The target is the PTS lactose/cellobiose transporter subunit IIA from Bacillota, and the binder is an 83-residue minibinder.

Target sequence: MEGIELIAFDIISNVGMAKSLAVEALRDVREGKYDEAEKKMNEASECLVKGHHAHTSLIQKEAAGEKVEFSLIIMHAEDQMMAAETIKSLIEEMIEMFKQLNDK
Starting binder sequence: NIKDEFKNILAYLAEEADENSPLIAYLADVGELLSDFISFLIEEGSPLAKKFAKRLLKKFKRQAKRHIKYFKKYIDDDDDDDD

Predicted complex (target, then binder):
């Protein structure tokens, strides 16, 4: 009964969590909470890995011959996954930059 | 300068994506985050902060172009050529 929509939601929810964790980590860094920020960035990475795993399982189902017209929701999930990767990558650099500028 | 360049990148992305997906909501979130941090760097005002701001914009622009290029494969940007 699980469907391609459930897999797409799994992607979206995991990458949404990764985005939230990364944003919170940047806030932690601004408050001098560097250890908490590192933990959250590691959790964000794990969420992105889960999102990628869900995406891979969708591609495997398509390769097995389940071709349906769901390209819009998959394209949406892929767009959100790529955006979350960009957000996390930008925040990683922002954290490093903030540390260098504040040097505490 | 840097603010104008950032806004131009966001406007370009919004035009490219607007017709094809709700991608704009995610780009708006990225834009808000980046705008806030760029403003922080501008207020810092040091040469290092300015260098950081340019590096962030360059990375954002590169990632945005990769995203659009990947997305064109699904959108069939040859709409003008198909006719």
């Amino acid at each position: 009964m699980e469907g391609i929509e459930l897999i797409a939601f799994d992607i979206i929810s995991n990458v949404g969590m990764a985005k939230s964790l990364a944003v919170e980590a940047l806030r932690d860094v601004r408050e001098g909470k560097y250890d908490e920020a590192e933990k959250k960035m590691n959790e964000a990475s794990e969420c992105l890995v889960k999102g990628h795993h869900a995406h891979t399982s969708l591609i495997q189902k398509e390769a097995a011959g389940e071709k349906v017209e769901f390209s819009l929701i998959i394209m949406h999930a892929e767009d959100q996954m790529m955006a979350a990767e960009t957000i996390k990558s930008l925040i990683e650099e922002m954290i490093e930059m903030f540390k260098q500028l504040n040097d505490k | 300068n840097i603010k104008d360049e950032f806004k131009n990148i966001l406007a370009y992305l919004a035009e490219e994506a607007d017709e094809n997906s709700p991608l704009i909501a995610y780009l708006a979130d990225v834009g808000e985050l980046l705008s806030d941090f760029i403003s922080f760097l501008i207020e810092e005002g040091s040469p290092l902060a300015k260098k950081f701001a340019k590096r962030l914009l360059k990375k954002f622009k590169r990632q945005a172009k990769r995203h659009i290029k990947y997305f064109k494969k699904y959108i069939d940007d040859d709409d003008d050529d198909d006719d």

The structures and the binding outcomes below all come from computation; none of them was measured in a laboratory.

Q: Can you tell me, please, whether binding to the target gets worse or better with the L23V/L41I/R55Q mutant of the starting binder?

A: Worse, most likely. Binder residues 23 and 41 sit on helix 2, and residue 55 on helix 3. Leu23 has no steady target contact, and neither does Val23. Leu41 only grazes the target's Leu101, while Ile41 settles against Met97. Arg55 lies along Met97, but the shorter Gln55 loses that contact. Nearby, the binder's Asp36 gives up its salt bridge with the target's Arg30, and Phe40 and Phe52 both come away from Leu101. These losses probably outweigh the gains, though three changes made together can't be judged singly. The starting binder remains the best design so far.

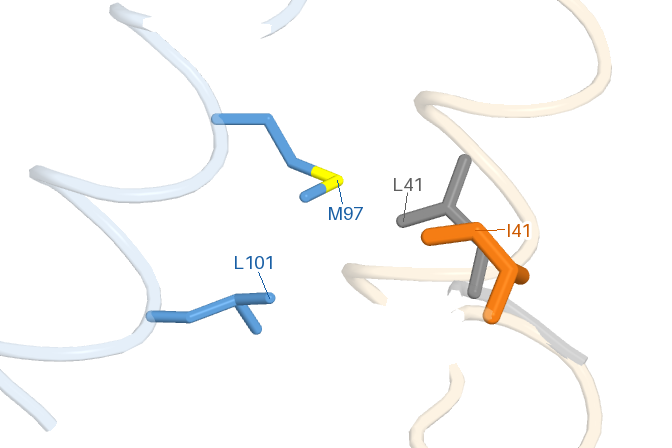
Close-up of L41I, with the old side chain in gray, the new one in orange, and the target's Met97 and Leu101 in blue. Dashes in these pictures mark polar contacts in a single prediction; the description keeps to bonds found in a majority of the models.

Q: My supervisor asked me to check this, so I would be grateful for your help: is the D36F/L48V/K59L version of the binder a better binder than the best design so far?

A: No, it's predicted to be a much poorer binder. On helix 2, Asp36 forms a salt bridge with the target's Arg30; Phe36 hardly meets that arginine. On helix 3, Lys59 pairs with Glu93 and hydrogen-bonds to Ser89, and Leu59 keeps only the contacts with Ser89 and Leu90. Val48, also on helix 3, still touches Leu101 as Leu48 did. A likely reason is that two charged partners on the target, Arg30 and Glu93, are left unpaired, but the mutant doesn't show how much each change costs. The starting binder stays in place.

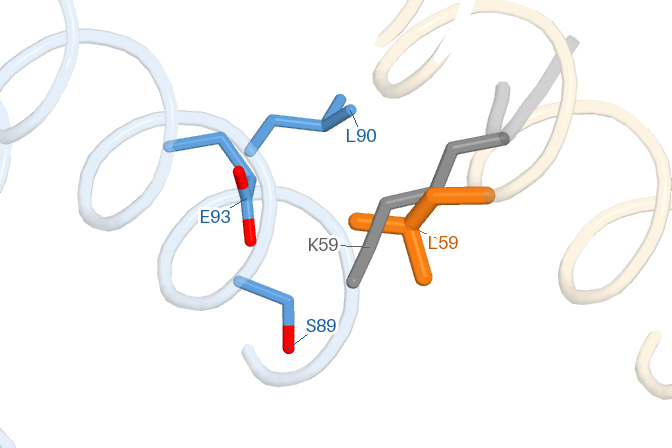
Close-up of K59L, with the target's Ser89, Leu90 and Glu93.

Q: Rate L56Q as positive, negative, or null for affinity.

A: Negative, most likely, and strongly so. Leu56 is on the binder's helix 3, where it presses against the target's Met94 and Met97. With Gln56 the model no longer gives a reliable placement for the binder, so there are no new contacts to compare. As this is a single change, the predicted loss belongs to it. Glutamine is close to leucine in size but polar, so the probable trouble is an amide group placed among greasy methionines. The starting binder is still the best design so far.

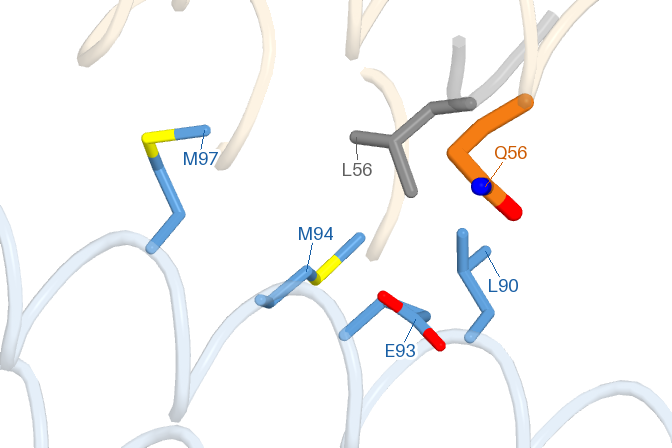
Close-up of L56Q, with the target's Leu90, Glu93, Met94 and Met97.

Q: Tighter or looser binding after D29E?

A: Neither, really, according to the prediction. Asp29, on the binder's helix 2, forms a salt bridge with the target's Lys19 and also rests against it. Glu29 is one carbon longer and keeps the salt bridge, though the close packing is no longer seen. The shared negative charge is probably what matters here, which would explain why the extra length makes little difference. With no gain, the starting binder is kept.

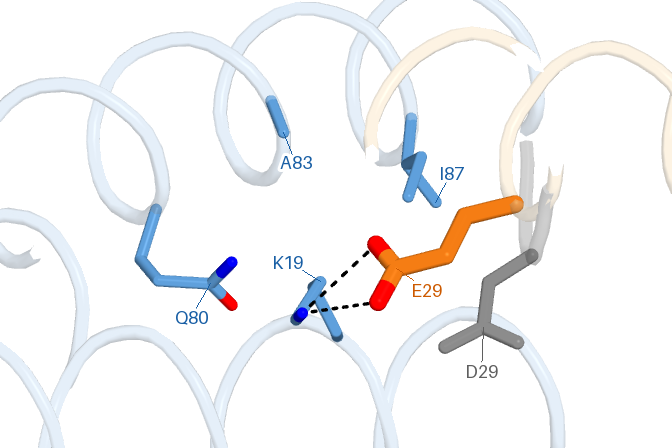
Close-up of D29E, with the target's Lys19, Gln80, Ala83 and Ile87.

Q: Does the S21D mutant still hold onto the target as well as before?

A: Yes, just as well, by prediction. Residue 21 lies at the beginning of the binder's helix 2, and neither Ser21 nor Asp21 makes a steady contact with the target. The one difference is further along the helix, where the binder's Leu34 now meets the target's Leu90. A change at a position that doesn't touch the target can easily leave binding as it was, and that seems to be the case here. The starting binder carries on as the best design so far.

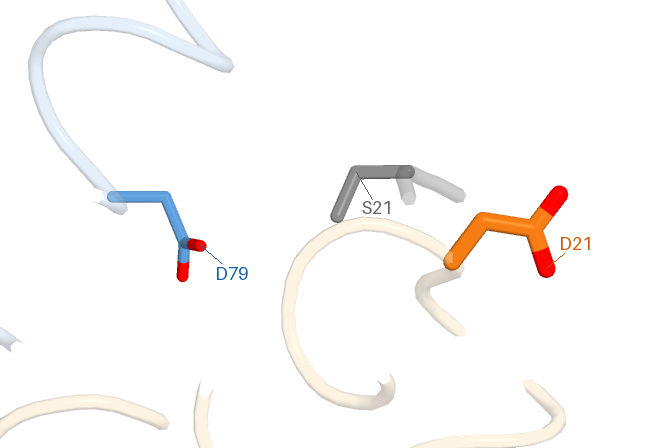
Close-up of S21D, with the target's Asp79.

Q: Can you tell me, please, whether binding to the target gets worse or better with the F37M mutant?

A: Worse, most likely. Phe37 is on the binder's helix 2, set against the target's Met94 and Met97. Met37 still touches Met94 but exchanges Met97 for Phe98. Around it, the binder's Asp36 loses its salt bridge with Arg30, and Phe40 loses Leu101. Methionine is greasy as well, so water-repelling character alone doesn't seem to be enough; the flat, rigid ring of phenylalanine probably fills this site better than a flexible chain. The change is not carried forward.

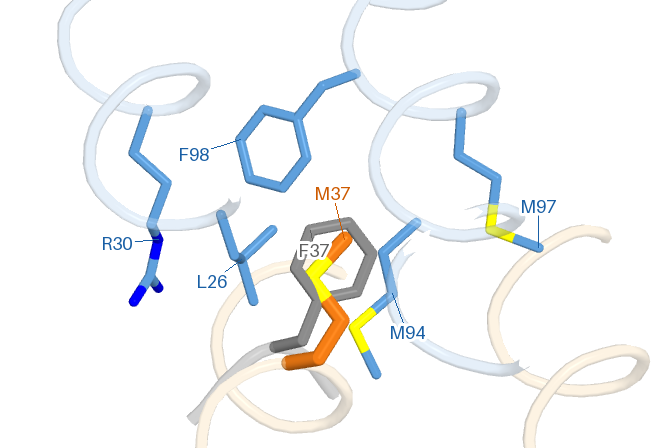
Close-up of F37M, with the target's Leu26, Arg30, Met94, Met97 and Phe98.

Q: My supervisor asked me to check this one too: is the F52Y version a better binder than the best design so far?

A: No, they're predicted to be on par. Phe52, on the binder's helix 3, touches the target's Met97, Gln100 and Leu101, and Tyr52 touches the same three. Elsewhere, the binder's Leu34 picks up a contact with Leu90. Tyrosine is phenylalanine with a hydroxyl group added, so the ring is kept, and this spot apparently tolerates the extra polar group. A tie replaces nothing, so Phe52 stays.

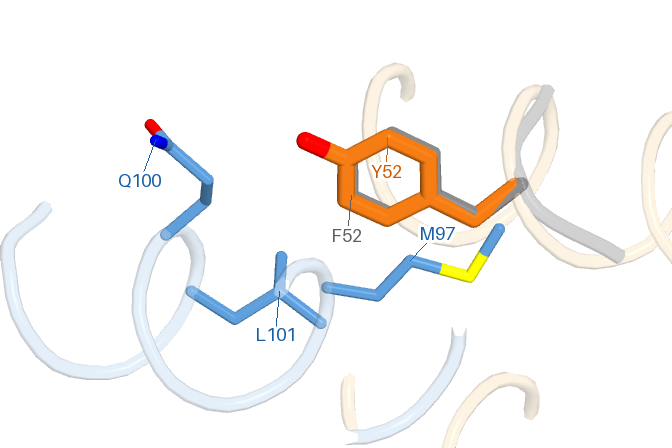
Close-up of F52Y, with the target's Met97, Gln100 and Leu101.

Q: Rate S46L as positive, negative, or null for affinity.

A: Negative, most likely, and by a large margin. Ser46 is in the loop between the binder's helices 2 and 3, and it only just reaches the target's Leu101. Leu46 makes a firm contact with Leu101, which might look like an improvement. However, the binder's Phe40 and Leu48 both lose their own contacts with Leu101, and Phe52 loses Gln100. The bulkier side chain probably crowds out neighbors that were already using the same leucine. The starting binder is retained.

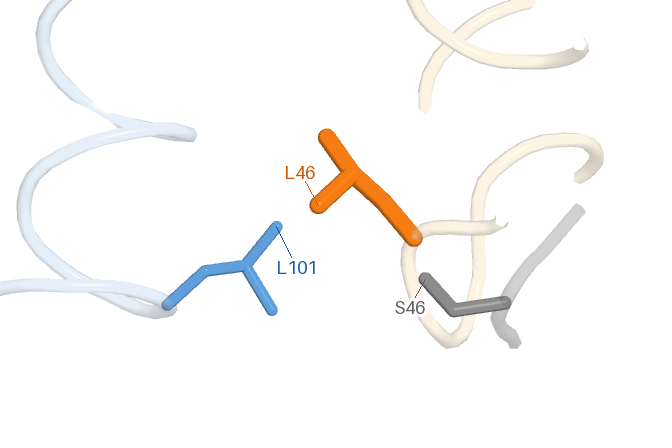
Close-up of S46L, with the old binder laid onto the new pose and the target's Leu101 shown.

Q: Tighter or looser binding after L41E?

A: Looser, and by a lot, the model predicts. Leu41 is near the end of the binder's helix 2, at the fringe of the contact with the target's Leu101. Glu41 lies against Phe98 instead. The binder's Tyr26 gains Lys19 and Ile87, and Leu34 gains Met94, but Leu33 loses Met94, Phe52 loses Leu101, and Asp36 loses its salt bridge with Arg30. A negative charge beside a greasy phenylalanine is a poor match, which is the likely source of the trouble. The best design so far is unchanged.

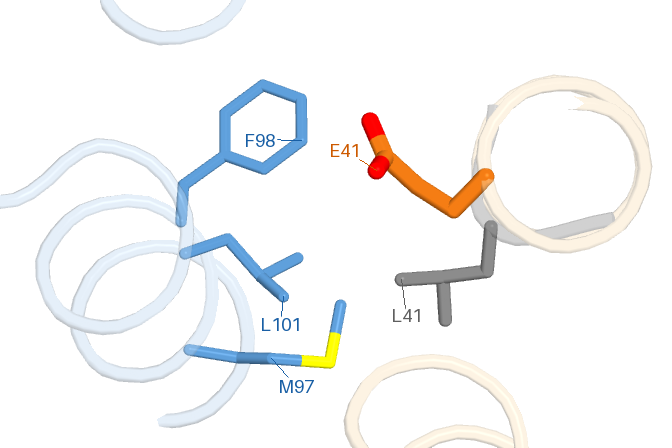
Close-up of L41E, with the old binder laid onto the new pose and the target's Met97, Phe98 and Leu101 shown.

Q: Does the S21D/L56Y/F71R mutant still hold onto the target as well as before?

A: No, it is predicted to hold on far less well. Ser21, on helix 2, has no steady contact to lose. On helix 3, Leu56 touches the target's Met94 and Met97, and Phe71 touches Met75 and Asp79. The model can't place this mutant reliably, so the new side chains have no contacts to report. S21D alone made little difference, so suspicion falls on the other two: Tyr56 is larger and more polar than leucine, and Arg71 puts a charge where a ring had been. Which one does more harm is unknown. The starting binder remains.

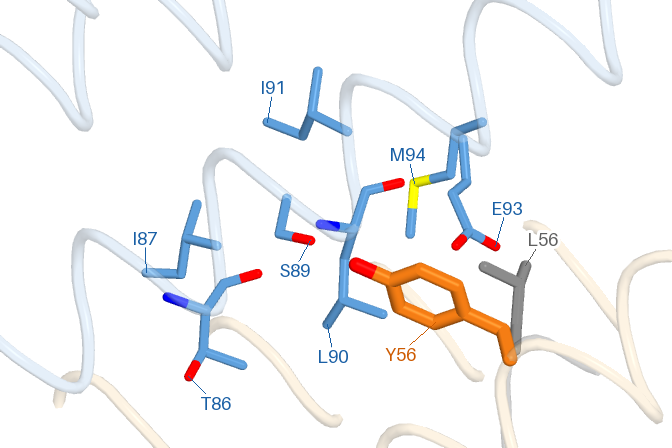
Close-up of L56Y, with the mutant laid onto the earlier design's pose and the target's Thr86, Ile87, Ser89, Leu90, Ile91, Glu93 and Met94 shown.

Q: Can you tell me, please, whether binding to the target gets worse or better with the F37Y mutant?

A: Much worse, most likely. This is the helix 2 position where Phe37 meets the target's Met94 and Met97. Tyr37 stays against Met94, and its side chain hydrogen-bonds to the backbone of Met94 and Phe98, but the contact with Met97 is gone. The new hydrogen bonds evidently don't make up for the change. The likely reason is that the added hydroxyl group is polar and takes up room in a greasy site. Phe37 is kept.

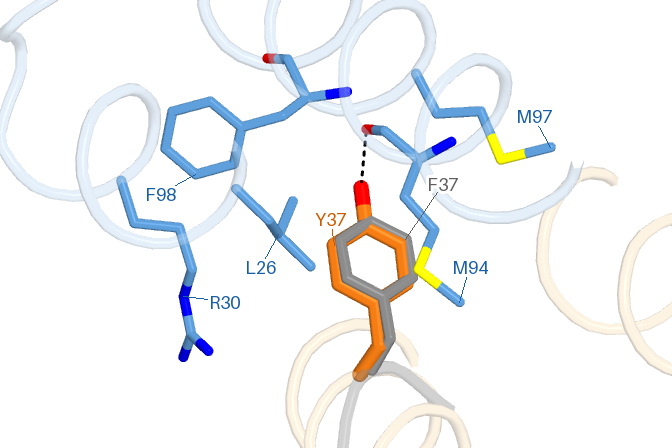
Close-up of F37Y, with the target's Leu26, Arg30, Met94, Met97 and Phe98.

Q: Here is another my supervisor wants checked: is the D29H/F52E/Y74R version a better binder than the best design so far?

A: No, it's a far poorer binder by prediction. Asp29, on helix 2, has its salt bridge with the target's Lys19. On helix 3, Phe52 covers Met97, Gln100 and Leu101, while Tyr74 touches Met75 and hydrogen-bonds to Glu78. No dependable pose emerges for the mutant, so its contacts can't be read. One plausible factor is Glu52, which would set a negative charge among greasy residues, but the three changes can't be separated. The starting binder holds its place.

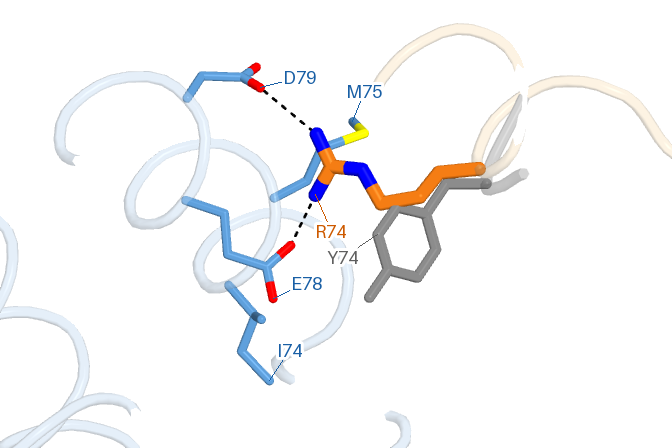
Close-up of Y74R, with the target's Ile74, Met75, Glu78 and Asp79.

Q: Rate L23K/L33E/F71Y as positive, negative, or null for affinity.

A: Negative, most likely, and heavily so. On helix 2, Leu23 makes no steady contact, and Lys23 just brushes the target's Asp79. Leu33, on the same helix, touches Ile91 and Met94, whereas Glu33 touches only Val23. On helix 3, Phe71 loses Met75 and Asp79 when it becomes Tyr71. The binder's Leu34 does gain Met94. Glu33 brings a charge to a greasy patch, a likely contributor, though the blame can't be divided among the three. The starting binder is still the one to beat.

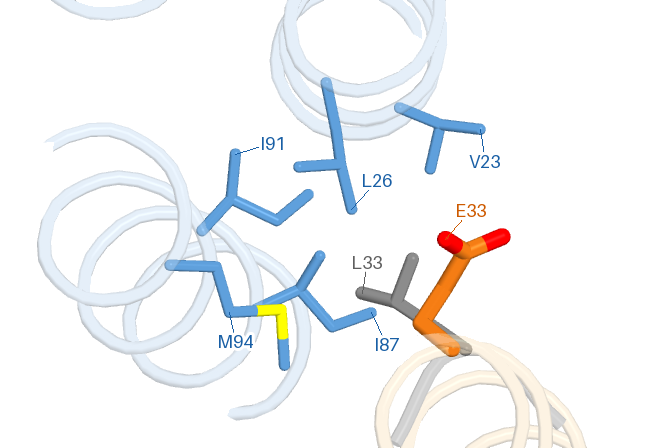
Close-up of L33E, with the target's Val23, Leu26, Ile87, Ile91 and Met94.

Q: Tighter or looser binding after P22A?

A: Tighter, the model predicts. Residue 22 is in the first part of the binder's helix 2, and neither Pro22 nor Ala22 makes a steady contact with the target. The only recorded gain is at a distance, where the binder's His67, on helix 3, now touches the target's Ala83. That single contact hardly explains the result. Alanine suits a helix better than proline generally does, so a more settled helix is possible, but the contacts don't prove it. The mutant with Ala22 becomes the best design so far, and later changes are made on it.

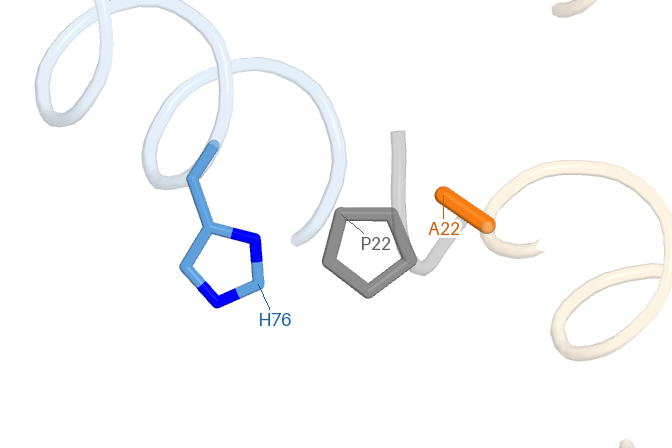
Close-up of P22A, with the target's His76.

Q: Does the F37A mutant, built on the Ala22 design, still hold onto the target as well as before?

A: No, it is predicted to hold on much less well. In this design Phe37, on helix 2, touches the target's Met94, Met97 and Phe98. Ala37 reaches only Met94. The binder's Asp36 also loses its salt bridge with Arg30, and Phe40 loses Leu101. Alanine is greasy but small, so it probably leaves a gap where the ring had been. The Ala22 design is kept as it is.

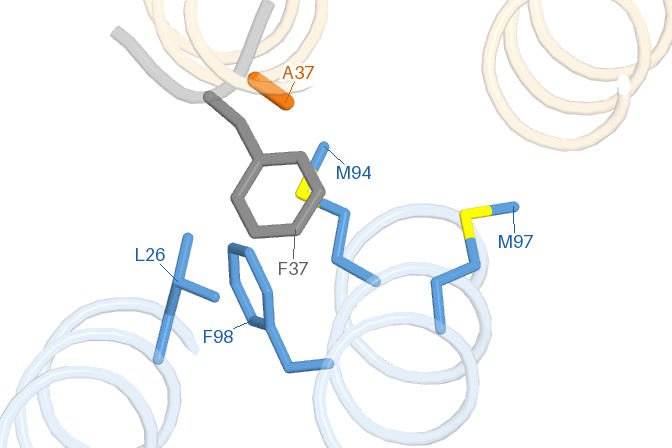
Close-up of F37A, with the target's Leu26, Met94, Met97 and Phe98.

Q: Can you tell me, please, whether binding to the target gets worse or better with the F40A/L56N/Y74Q mutant?

A: Much worse, most likely. Phe40, on helix 2, covers the target's Phe98 and Leu101. On helix 3, Leu56 meets Met94 and Met97, and Tyr74 meets Met75. The mutant has no trustworthy pose, so nothing can be said about its new contacts. All three changes remove greasy or aromatic surface, which probably weakens the grip, and Asn56 is polar, as Gln56 was. The separate shares remain unknown. The Ala22 design stays the best so far.

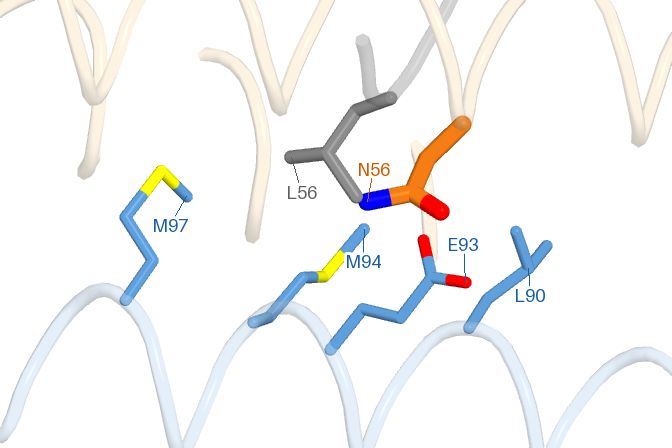
Close-up of L56N, with the target's Leu90, Glu93, Met94 and Met97.

Q: One more check for my supervisor: is the L33V/L48Q/H67N version a better binder than the best design so far?

A: Yes, it's predicted to be the better binder. On helix 2, Val33 keeps the target's Ile91 and trades Met94 for Ile87. On helix 3, Gln48 still touches Leu101, as Leu48 did. Asn67 keeps Met82 and gains a hydrogen bond to Thr86, but gives up His67's contacts with Asp79 and Ala83. The binder's Tyr26 also gains a hydrogen bond to Thr86, and touches Met82, while Ala22 now meets Asp79. There are costs: Phe37 loses Phe98, and Tyr70 loses both Met82 and its hydrogen bond to Glu78. The new polar contacts around Thr86 may help, but no single change can claim the gain. All three are carried forward.

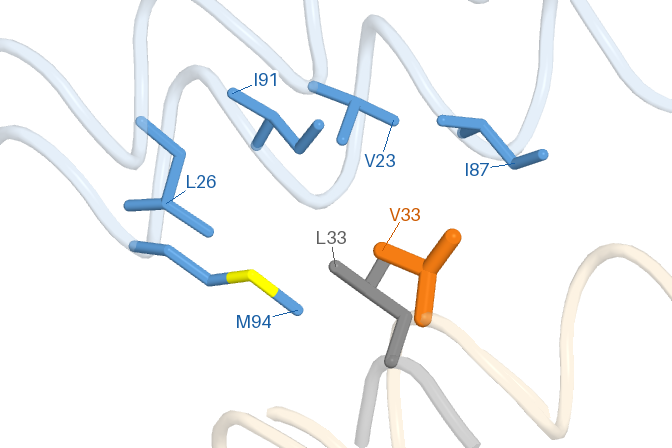
Close-up of L33V, with the target's Val23, Leu26, Ile87, Ile91 and Met94.

Q: Rate K51R as positive, negative, or null for affinity.

A: Null, most likely. Residue 51 is on the binder's helix 3, and neither Lys51 nor Arg51 has a steady contact with the target. The only gain is near the binder's tail, where its Asp78 touches the target's Phe70. Both side chains are positively charged, so swapping them away from the interface would be expected to matter little. Lys51 stays.

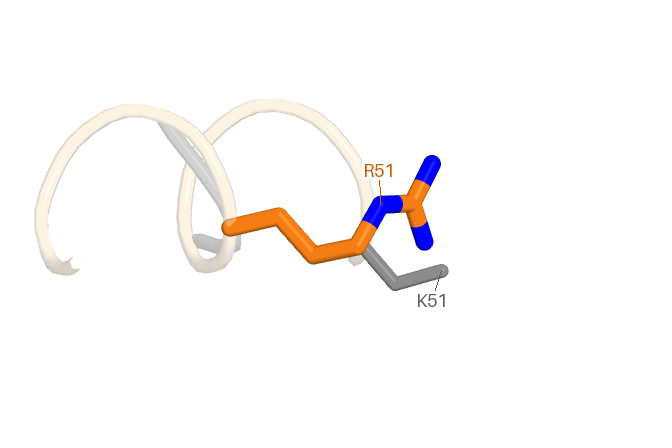
Close-up of K51R, with no target residue close enough to be drawn.

Q: Which design comes out best overall?

A: The one carrying P22A/L33V/L48Q/H67N, which is predicted to bind better than the starting binder.

Best binder sequence: NIKDEFKNILAYLAEEADENSALIAYLADVGEVLSDFISFLIEEGSPQAKKFAKRLLKKFKRQAKRNIKYFKKYIDDDDDDDD

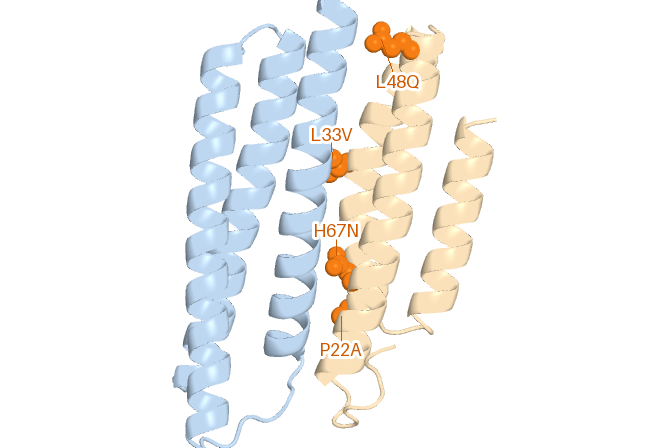
The whole final complex, with the target in pale blue, the binder in pale orange, and the side chains that differ from the start as orange spheres.

Q: What, then, does this target want from a binder?

A: The predictions favor a greasy center with charged pairs around it. The clearest lesson is at binder position 37, which faces the target's Met94 and Met97: phenylalanine does better than methionine, tyrosine or alanine, so the site seems to need a full-sized ring with no polar group. Position 56, beside the same methionines, favors leucine. Glutamine alone is costly there, and tyrosine and asparagine both appear in mutants that fail badly in the model, though alongside other changes.

Near the target's Leu101, position 52 accepts phenylalanine or tyrosine, and position 40 carries a phenylalanine that is probably worth keeping. Avoid a negative charge at position 41, and avoid a bulky leucine at position 46. Position 33 works with leucine or valine, while glutamate there appears only in a much weaker combination.

For the charged pairs, position 29 needs a negative side chain to meet Lys19, and aspartate and glutamate serve equally well. Asp36 with Arg30, and Lys59 with Glu93, look worth keeping too, though they were replaced only together. Away from steady contacts, positions 21 and 51 are forgiving, yet alanine at position 22 shows that such a site can still matter. The gain from Val33, Gln48 and Asn67 is best credited to the three as a set.